Engineer: The surface this binder covers is mostly a spread of beta strands, on a Cupin 2 conserved barrel domain-containing protein from Kitasatospora.

The target sequence is MIVTTASAAAMTVVGPGSERTRVSCLARRDLVTADCESFEHLRLSPGGTHHRAGRPETEAAWYVLRGPVVAEQRPGRAQYLADAGDLLLVPASQNLDLTAGPLGAELLCLTLGAAPAPHRRPLPRRRTRP

The starting design, a 67-residue minibinder, is GRVRLTARKRPNLSPSMFALEVAIRYLAVYYENGSRRSDEAIFAEALEVYREVRRSGAPEVTVDIDV

Predicted starting complex, target first:
Amino acid sequence: MIVTTASAAAMTVVGPGSERTRVSCLARRDLVTADCESFEHLRLSPGGTHHRAGRPETEAAWYVLRGPVVAEQRPGRAQYLADAGDLLLVPASQNLDLTAGPLGAELLCLTLGAAPAPHRRPLPRRRTRP
Amino acid sequence: GRVRLTARKRPNLSPSMFALEVAIRYLAVYYENGSRRSDEAIFAEALEVYREVRRSGAPEVTVDIDV
């Protein structure tokens, strides 16, 4: 049984200028190369904004618990009006901007490394015999 | 309760993106149903789902979730 203290230990307020975004890191696990395996809960105040920079080899999924929220991909400027139950899949290196509607918004974010690393087979011995 | 999560891989989704979709939907089921389980335990289970979906390469997944 894995007992977590993540919800008690990890509260991060992140906001480049809005400061009305509450980010709670619910769980985190180290990876060999990425160090960025996390599950976060975000609460945006009315009209609140949140920016998430894309990272190499890191993919993210965003799930809207309560909307509406405007999601804007950068580069490319694709926009999507998301509401409760909608899912946003963000490829590696893609920036995402979120803007909450007049009642705020609430989201979950899962961030994982994109590299194909089978955790069940940590040592491919036959490949390491040069 | 029981919740059935079904997901089908869309064309042009990478195996990792599909696995990520299944994992976040798994987490969302727990979160929306008010689970009394710890966030870390639910996260660990979602990571196992991610690994299995990614490893299998299955184009369609059904997971029964006991909430």

How do the two fit together?

Analyst: Every structure and every verdict on binding here is predicted from a modelled interface, not measured. The binder lays two helices across those strands. Its first helix sets Met17, Leu20, Ile24, Leu27 and Tyr31 against a largely nonpolar patch that includes the target's Ala61, Tyr63, Leu87, Leu89 and Leu110. Its second helix puts Phe43 on target Phe39, and Leu47 and Tyr50 on target Leu112.

Engineer: The first step makes L20F and F43E, one in each binder helix. What happens?

Analyst: The pair is predicted to be strongly deleterious. Binder Leu20 sits against target Glu59, Ala60, Ala61, Leu110 and Leu112, while Phe43 covers target Phe39 and its neighbours. The variant has no reliable placement. A ring may crowd the first site, and a carboxylate is probably costly to bury in the second.

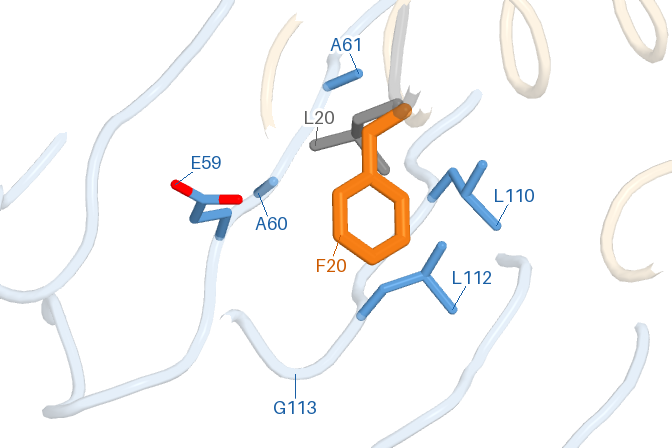
L20F overlaid on the earlier pose, with the old side chain gray, the new one orange, and target residues including Ala61, Leu110 and Leu112 blue. Only one of the repeated predictions is pictured each time, with dashes for its possible hydrogen bonds; the description keeps to bonds found in a majority of the models.

Engineer: What about M17A, L20Q, A28I and F43A together?

Analyst: They score far below the starting design, which remains the current lead. No dependable complex emerges. The alanines remove side chains that lie on target Leu89 and Phe39, glutamine brings a polar group beside target Leu110, and isoleucine adds bulk against target Tyr63. Any of these could contribute.

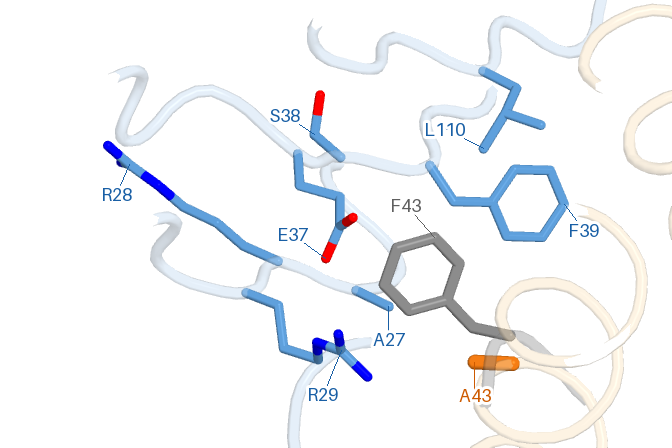
F43A overlaid on the earlier pose, near target Ala27, Phe39 and Leu110.

Engineer: How do I24L, R25K and A28S in the first helix fare, with L47M in the second?

Analyst: The modelled interaction gets much weaker. Binder Leu24 keeps the isoleucine's partners, Lys25 meets target Leu87, and Ser28 stays on target Tyr63. But the binder shifts, with Met47 leaving target Arg29 for Thr33 and Cys36. The contacts alone don't explain so large a loss.

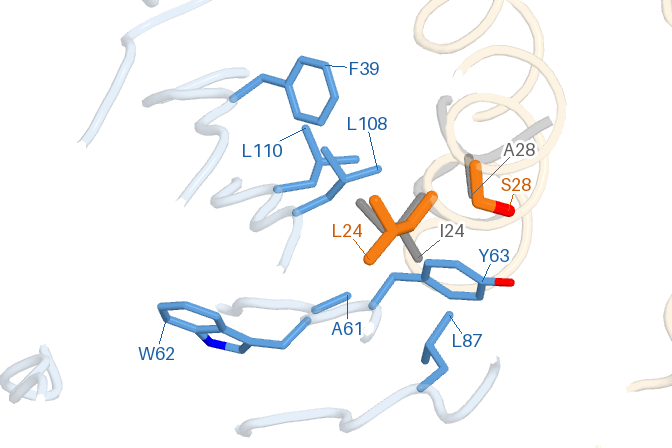
I24L and A28S beside target Ala61, Trp62, Tyr63 and Leu87.

Engineer: Next come R36E, in the loop between the helices, and R51D, in the second helix.

Analyst: This step is predicted to be beneficial, and both mutations carry forward in the current lead. Neither position holds a lasting target contact before or after. Elsewhere, binder Glu32 gains target Leu65 and binder Arg55 gains target His119. A less positive binder may suit the target's arginine-rich tail, though that is an inference, and neither mutation can take sole credit.

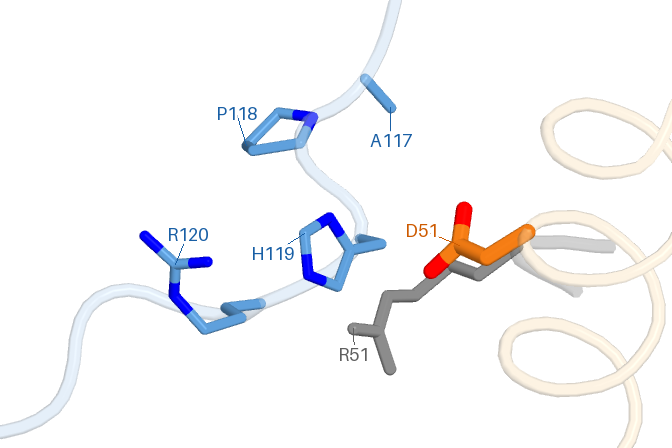
R51D with target Ala117, Pro118, His119 and Arg120.

Engineer: On that background, what do M17K and A28Y do in the first helix?

Analyst: They are predicted to impair binding severely. Binder Met17 lies along target Glu59, Leu89 and Val90, and Ala28 rests on target Tyr63. Afterwards the binder's position is uncertain. Lysine puts charge on a partly greasy site, and tyrosine may need more room than the alanine leaves.

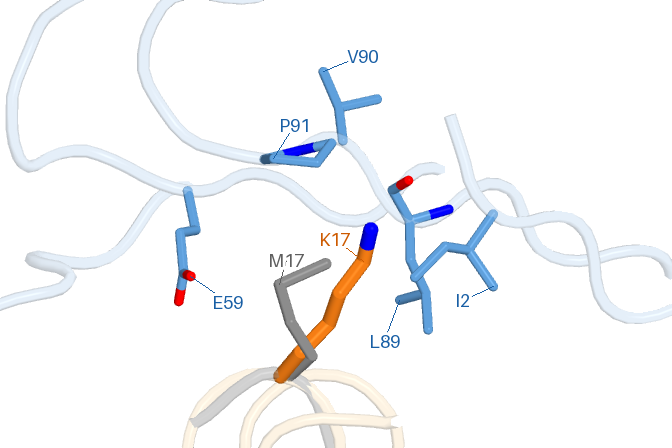
M17K overlaid on the earlier pose, near target Glu59, Leu89 and Val90.

Engineer: And S16K with Y31M, at opposite ends of that helix?

Analyst: That scores below the current lead. Binder Lys16 replaces serine's hydrogen bond to target Glu59 with a salt bridge and also bonds to the backbone of target Ala114. Met31 keeps target Leu26 and Leu108 and picks up Phe39, but loses Leu65 and the hydrogen bond to His41. Losing the tyrosine may outweigh whatever the lysine adds.

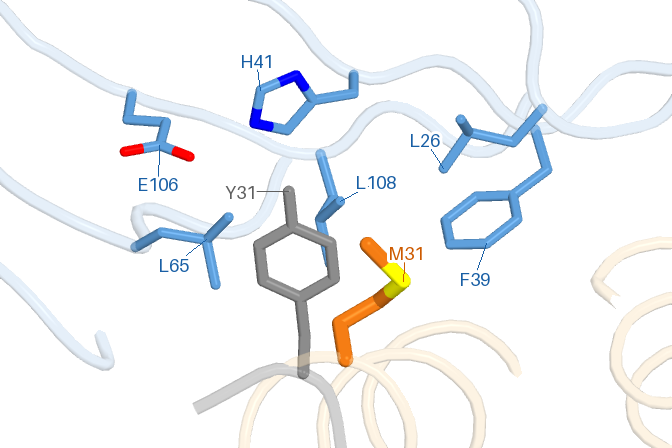
Y31M among target Leu26, Phe39, His41, Leu65 and Leu108.

Engineer: Suppose the first helix takes S16H, L20M, E21N and I24W.

Analyst: The set is predicted to be very harmful. Binder Ile24 nestles among target Ala61, Trp62, Tyr63, Leu87, Cys109 and Leu110, where tryptophan probably cannot fit. The other mutations alter residues touching target Glu59 and Leu89, and without a trustworthy pose their effects can't be separated.

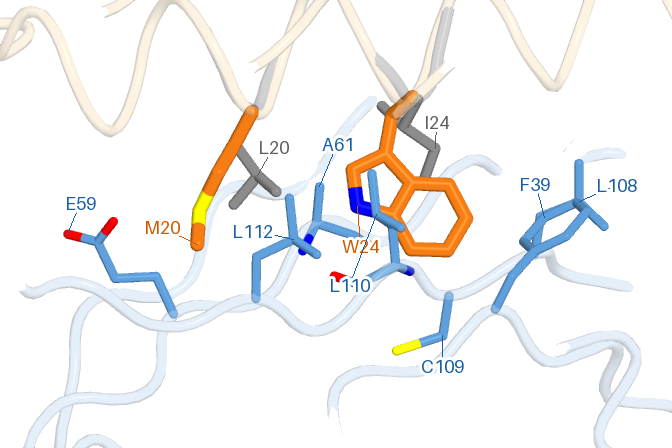
I24W and L20M overlaid on the earlier pose, near target Phe39, Ala61 and Leu110.

Engineer: What follows from M17L, plus G57P in the loop after the second helix?

Analyst: It is predicted to be neutral, so the current lead stays. Binder Leu17 keeps target Glu59 and trades Leu89 and Val90 for Pro91. Position 57 stays off the interface, and binder Arg55 loses target His119. Position 17 seems able to accept another nonpolar side chain of similar size.

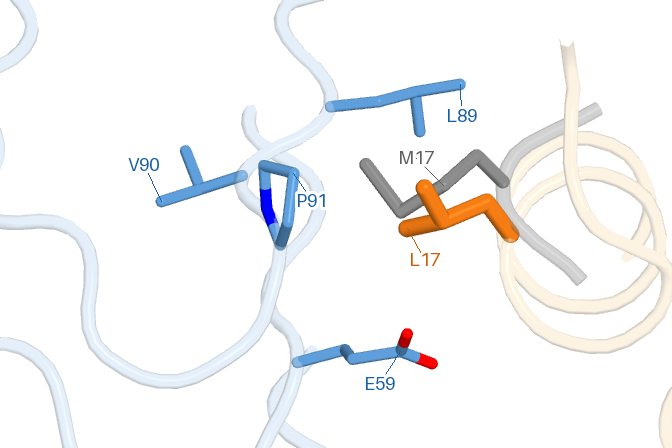
M17L beside target Glu59, Leu89, Val90 and Pro91.

Engineer: Now take R10E in a loop, with L20H, A28S and F43L in the helices.

Analyst: The modelled interaction gets weaker. Binder His20 keeps leucine's neighbours and adds hydrogen bonds to the backbone of target Ala61 and Leu110. Ser28 stays on target Tyr63, and Glu10 has no regular partner. Leu43, however, touches only target Cys25 and Phe39, the binder moves, and its Tyr31 loses target Leu26 and His41. The new bonds apparently don't repay the lost packing.

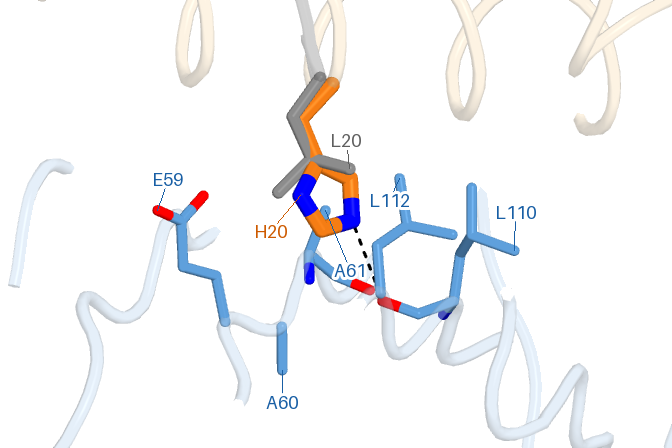
L20H with target Glu59, Ala60, Ala61, Leu110 and Leu112.

Engineer: How does M17I do alongside L20F, a helical turn away?

Analyst: It scores far below the current lead. Neither residue can be placed with confidence on the patch around target Glu59. Both steps containing L20F fare badly, which suggests the ring is too bulky against target Ala60 and Ala61, although beta-branched isoleucine could also strain the helix.

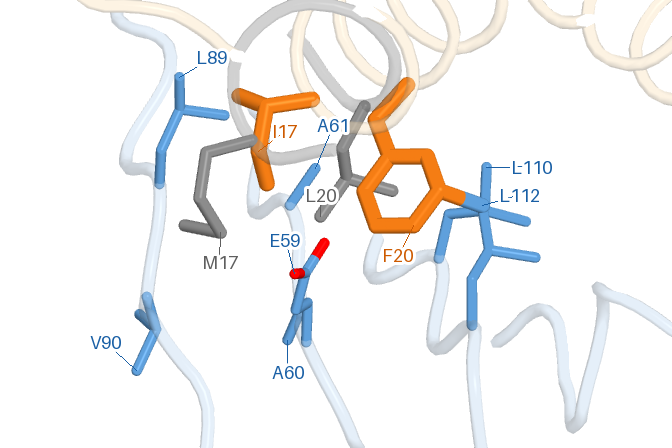
L20F and M17I near target Glu59, Ala61, Leu89 and Leu110.

Engineer: What about E21F, L27P, F43L and R55K, spread over both helices?

Analyst: They are predicted to be highly deleterious. Binder Leu27 and Phe43 normally share target Phe39 and Leu110, Glu21 lies on target Leu87 and Leu89, and Arg55 meets target His119. The variant finds no convincing arrangement. Proline lacks a backbone amide hydrogen, so it may break the first helix as well as remove packing.

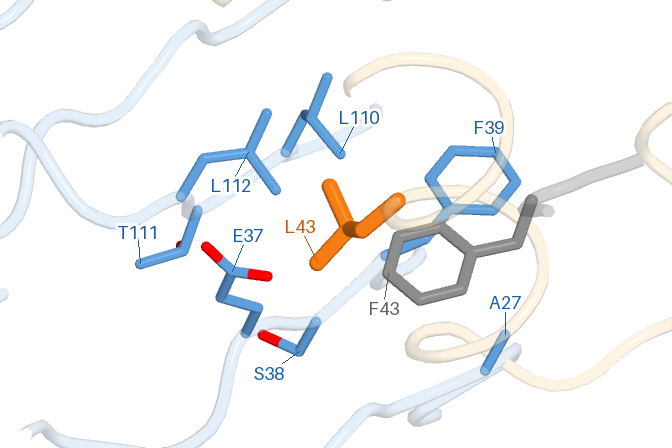
F43L overlaid on the earlier pose, near target Ser38, Phe39 and Leu110.

Engineer: Then R10A, M17L, L20R and I24M?

Analyst: Predicted binding is greatly impaired, and the docking is unresolved. M17L was tolerated earlier and binder position 10 lies off the interface, so suspicion falls on the other two. Arginine would push charge against target Ala61 and Leu110, while flexible methionine may fill the isoleucine's site less snugly.

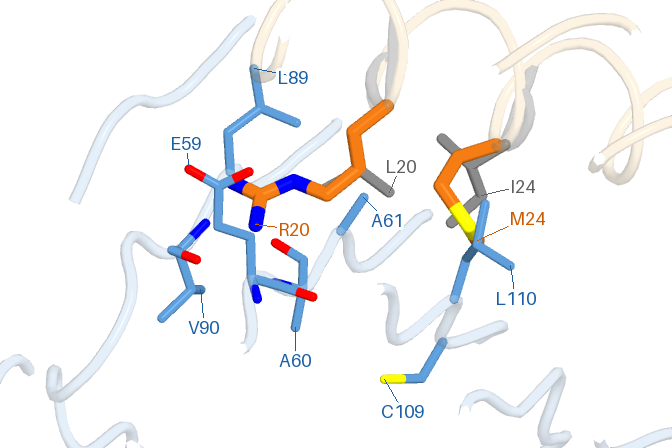
I24M and L20R overlaid on the earlier pose, near target Glu59, Ala61 and Leu110.

Engineer: Another step combines M17E, L20W, L27F and R55T.

Analyst: The modelled interaction becomes far weaker, with no settled geometry. Binder Glu17 would face the like charge of target Glu59, and two larger rings would replace leucines that both touch target Leu110. Repulsion and crowding are plausible, and Thr55 may fall short of target His119.

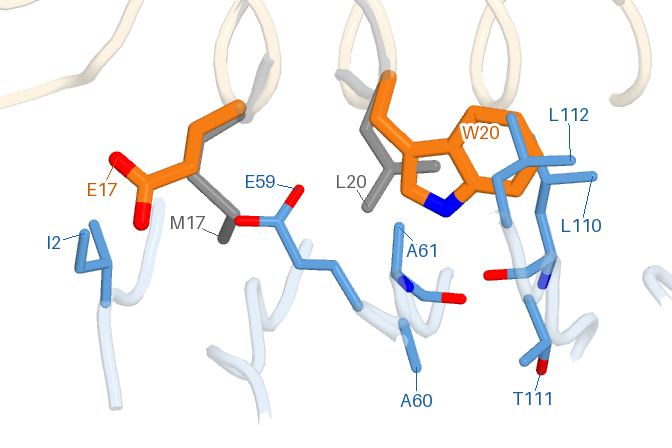
L20W and M17E overlaid on the earlier pose, near target Glu59, Leu110 and Leu112.

Engineer: What do R25P and R54Y do, one in each helix?

Analyst: They are predicted to be very harmful. Binder Arg25 only grazes target Tyr63, Gly85 and Leu87, but proline there could kink the helix. Binder Arg54 hydrogen-bonds to the backbone of target Ala114 and Ala115, which tyrosine is unlikely to reproduce. The new contacts are too uncertain to describe.

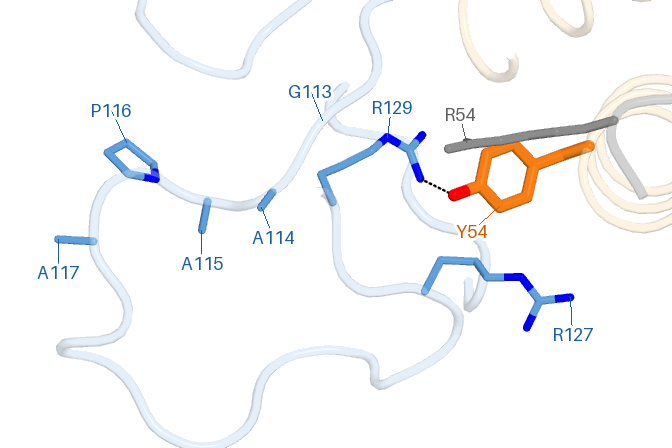
R54Y beside target Gly113, Ala114, Ala115 and Pro116.

Engineer: And R25H, A28E and E32Q in the first helix, with E40M in the second?

Analyst: That variant scores far below the current lead and lacks a credible pose. Binder positions 25 and 40 only brush the target, whereas Ala28 and Glu32 both touch target Tyr63. A longer, charged side chain at 28 may fit poorly against that ring, but nothing isolates it.

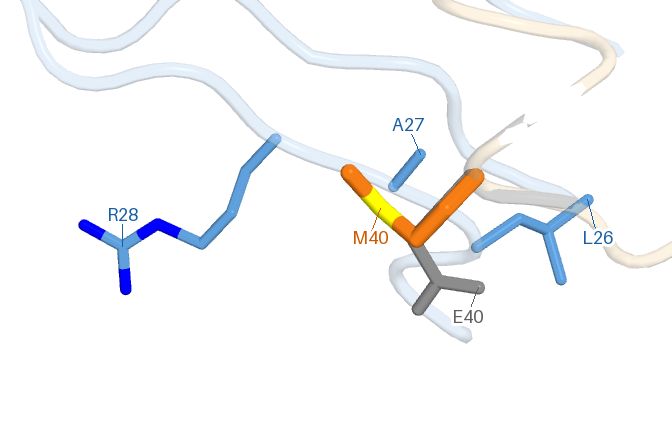
E40M overlaid on the earlier pose, near target Leu26, Ala27 and Arg28.

Engineer: How about two arginines in the first helix, A23R and E32R?

Analyst: They are predicted to impair binding sharply. Binder Arg23 gains a salt bridge to target Asp35, and Arg32 keeps glutamate's contacts with target Tyr63 and Leu65. Yet the binder slides, and its Ser16 and Met17 lose target Glu59. A long side chain where alanine just skimmed target Leu110 may displace the helix, and the added positive charge may also count against it.

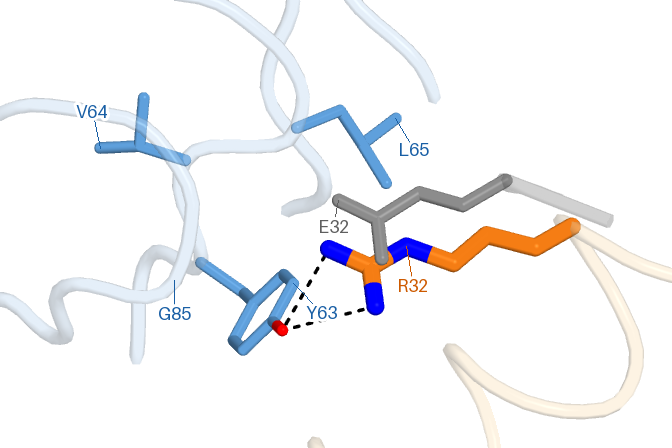
E32R with target Tyr63, Val64, Leu65 and Gly85.

Engineer: What comes of E21L, I24L, E40M and L47W, two in each helix?

Analyst: The modelled interaction weakens greatly, leaving no clear placement. Tryptophan may overfill the space binder Leu47 occupies by target Arg29 and Leu112. Leucines at binder positions 21 and 24 also reshape the surface facing target Leu87. Extra nonpolar bulk seems no substitute for fit.

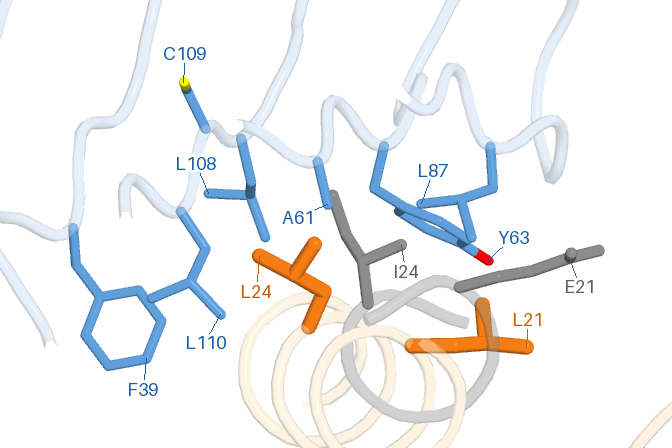
I24L and E21L near target Ala61, Tyr63, Leu87 and Leu110.

Engineer: Consider R10P, L20P, D39M and D51R.

Analyst: The combination is predicted to be strongly deleterious. Binder Pro20 retains only target Leu112, Met39 loosens from target Leu26, Arg51 merely brushes target Asp35, and Pro10 stays clear. The binder shifts, its Ser16 losing target Glu59 and its Ile24 losing target Trp62 and Leu87. Proline at 20 probably both empties that site and distorts the helix.

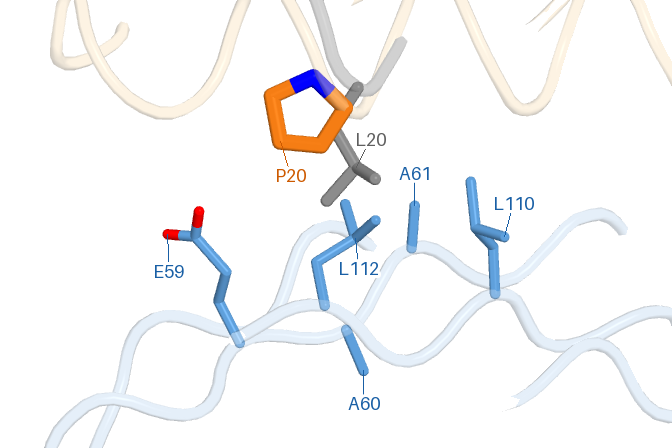
L20P beside target Glu59, Ala60, Ala61, Leu110 and Leu112.

Engineer: What about V3R and A7V in the binder's first strand, with E32L and A44D in the helices?

Analyst: This step is predicted to improve binding, and all four mutations join the current lead. Binder Leu32 gives up glutamate's hydrogen bond and packing with target Tyr63 but stays on Leu65, which may prefer a nonpolar partner. Asp44 lightly touches target Arg29 and Leu123, perhaps adding some charge attraction. Binder positions 3 and 7 remain off the interface, and Arg55 loses target His119. The contacts don't single out a cause.

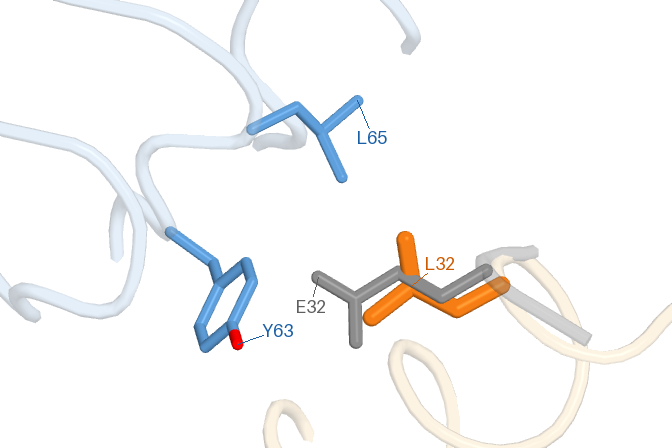
E32L beside target Tyr63 and Leu65.

Engineer: Which design comes out best overall?

Analyst: That one, which scores far above the start in the predictions. It carries V3R, A7V, E32L, R36E, A44D and R51D, and its interface is modelled with confidence, now including a salt bridge from binder Asp51 to target Arg120.

Its sequence is GRRRLTVRKRPNLSPSMFALEVAIRYLAVYYLNGSERSDEAIFDEALEVYDEVRRSGAPEVTVDIDV

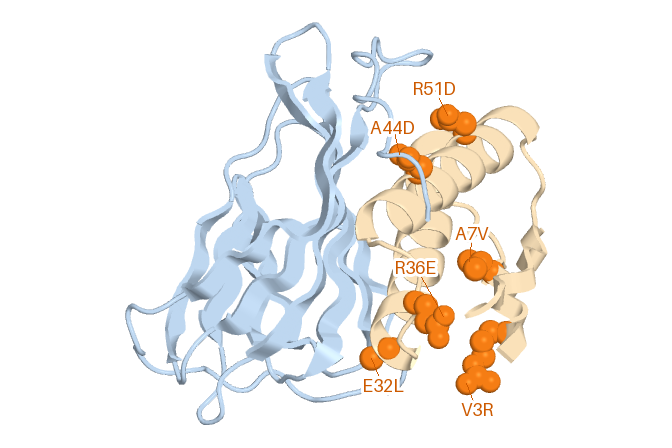
The whole final complex, with the target pale blue, the binder pale orange, and side chains that differ from the start as orange spheres.

Engineer: So what does this target want from a binder?

Analyst: The predictions favor a closely fitted nonpolar core: binder Leu20 and Ile24 over target Ala61 and Leu110, Leu27 and aromatic Phe43 on target Phe39, Leu47 on target Leu112, and a small Ala28 against target Tyr63. Binder position 17 accepts methionine or leucine. Around that core, they favor keeping the hydrogen bonds from binder Ser16 to target Glu59, from Tyr31 to target His41, and from Tyr50 and Arg54 to the target backbone.

The predicted gains come at the rim and beyond, in sets that include leucine at binder position 32 and acidic residues at 36, 44 and 51. The predictions disfavor prolines within the first helix, charges or larger rings in the core, and a smaller side chain at 43, and a new salt bridge or hydrogen bond is no guarantee when other contacts are lost. Since every step changes several residues, each single-position preference remains an inference.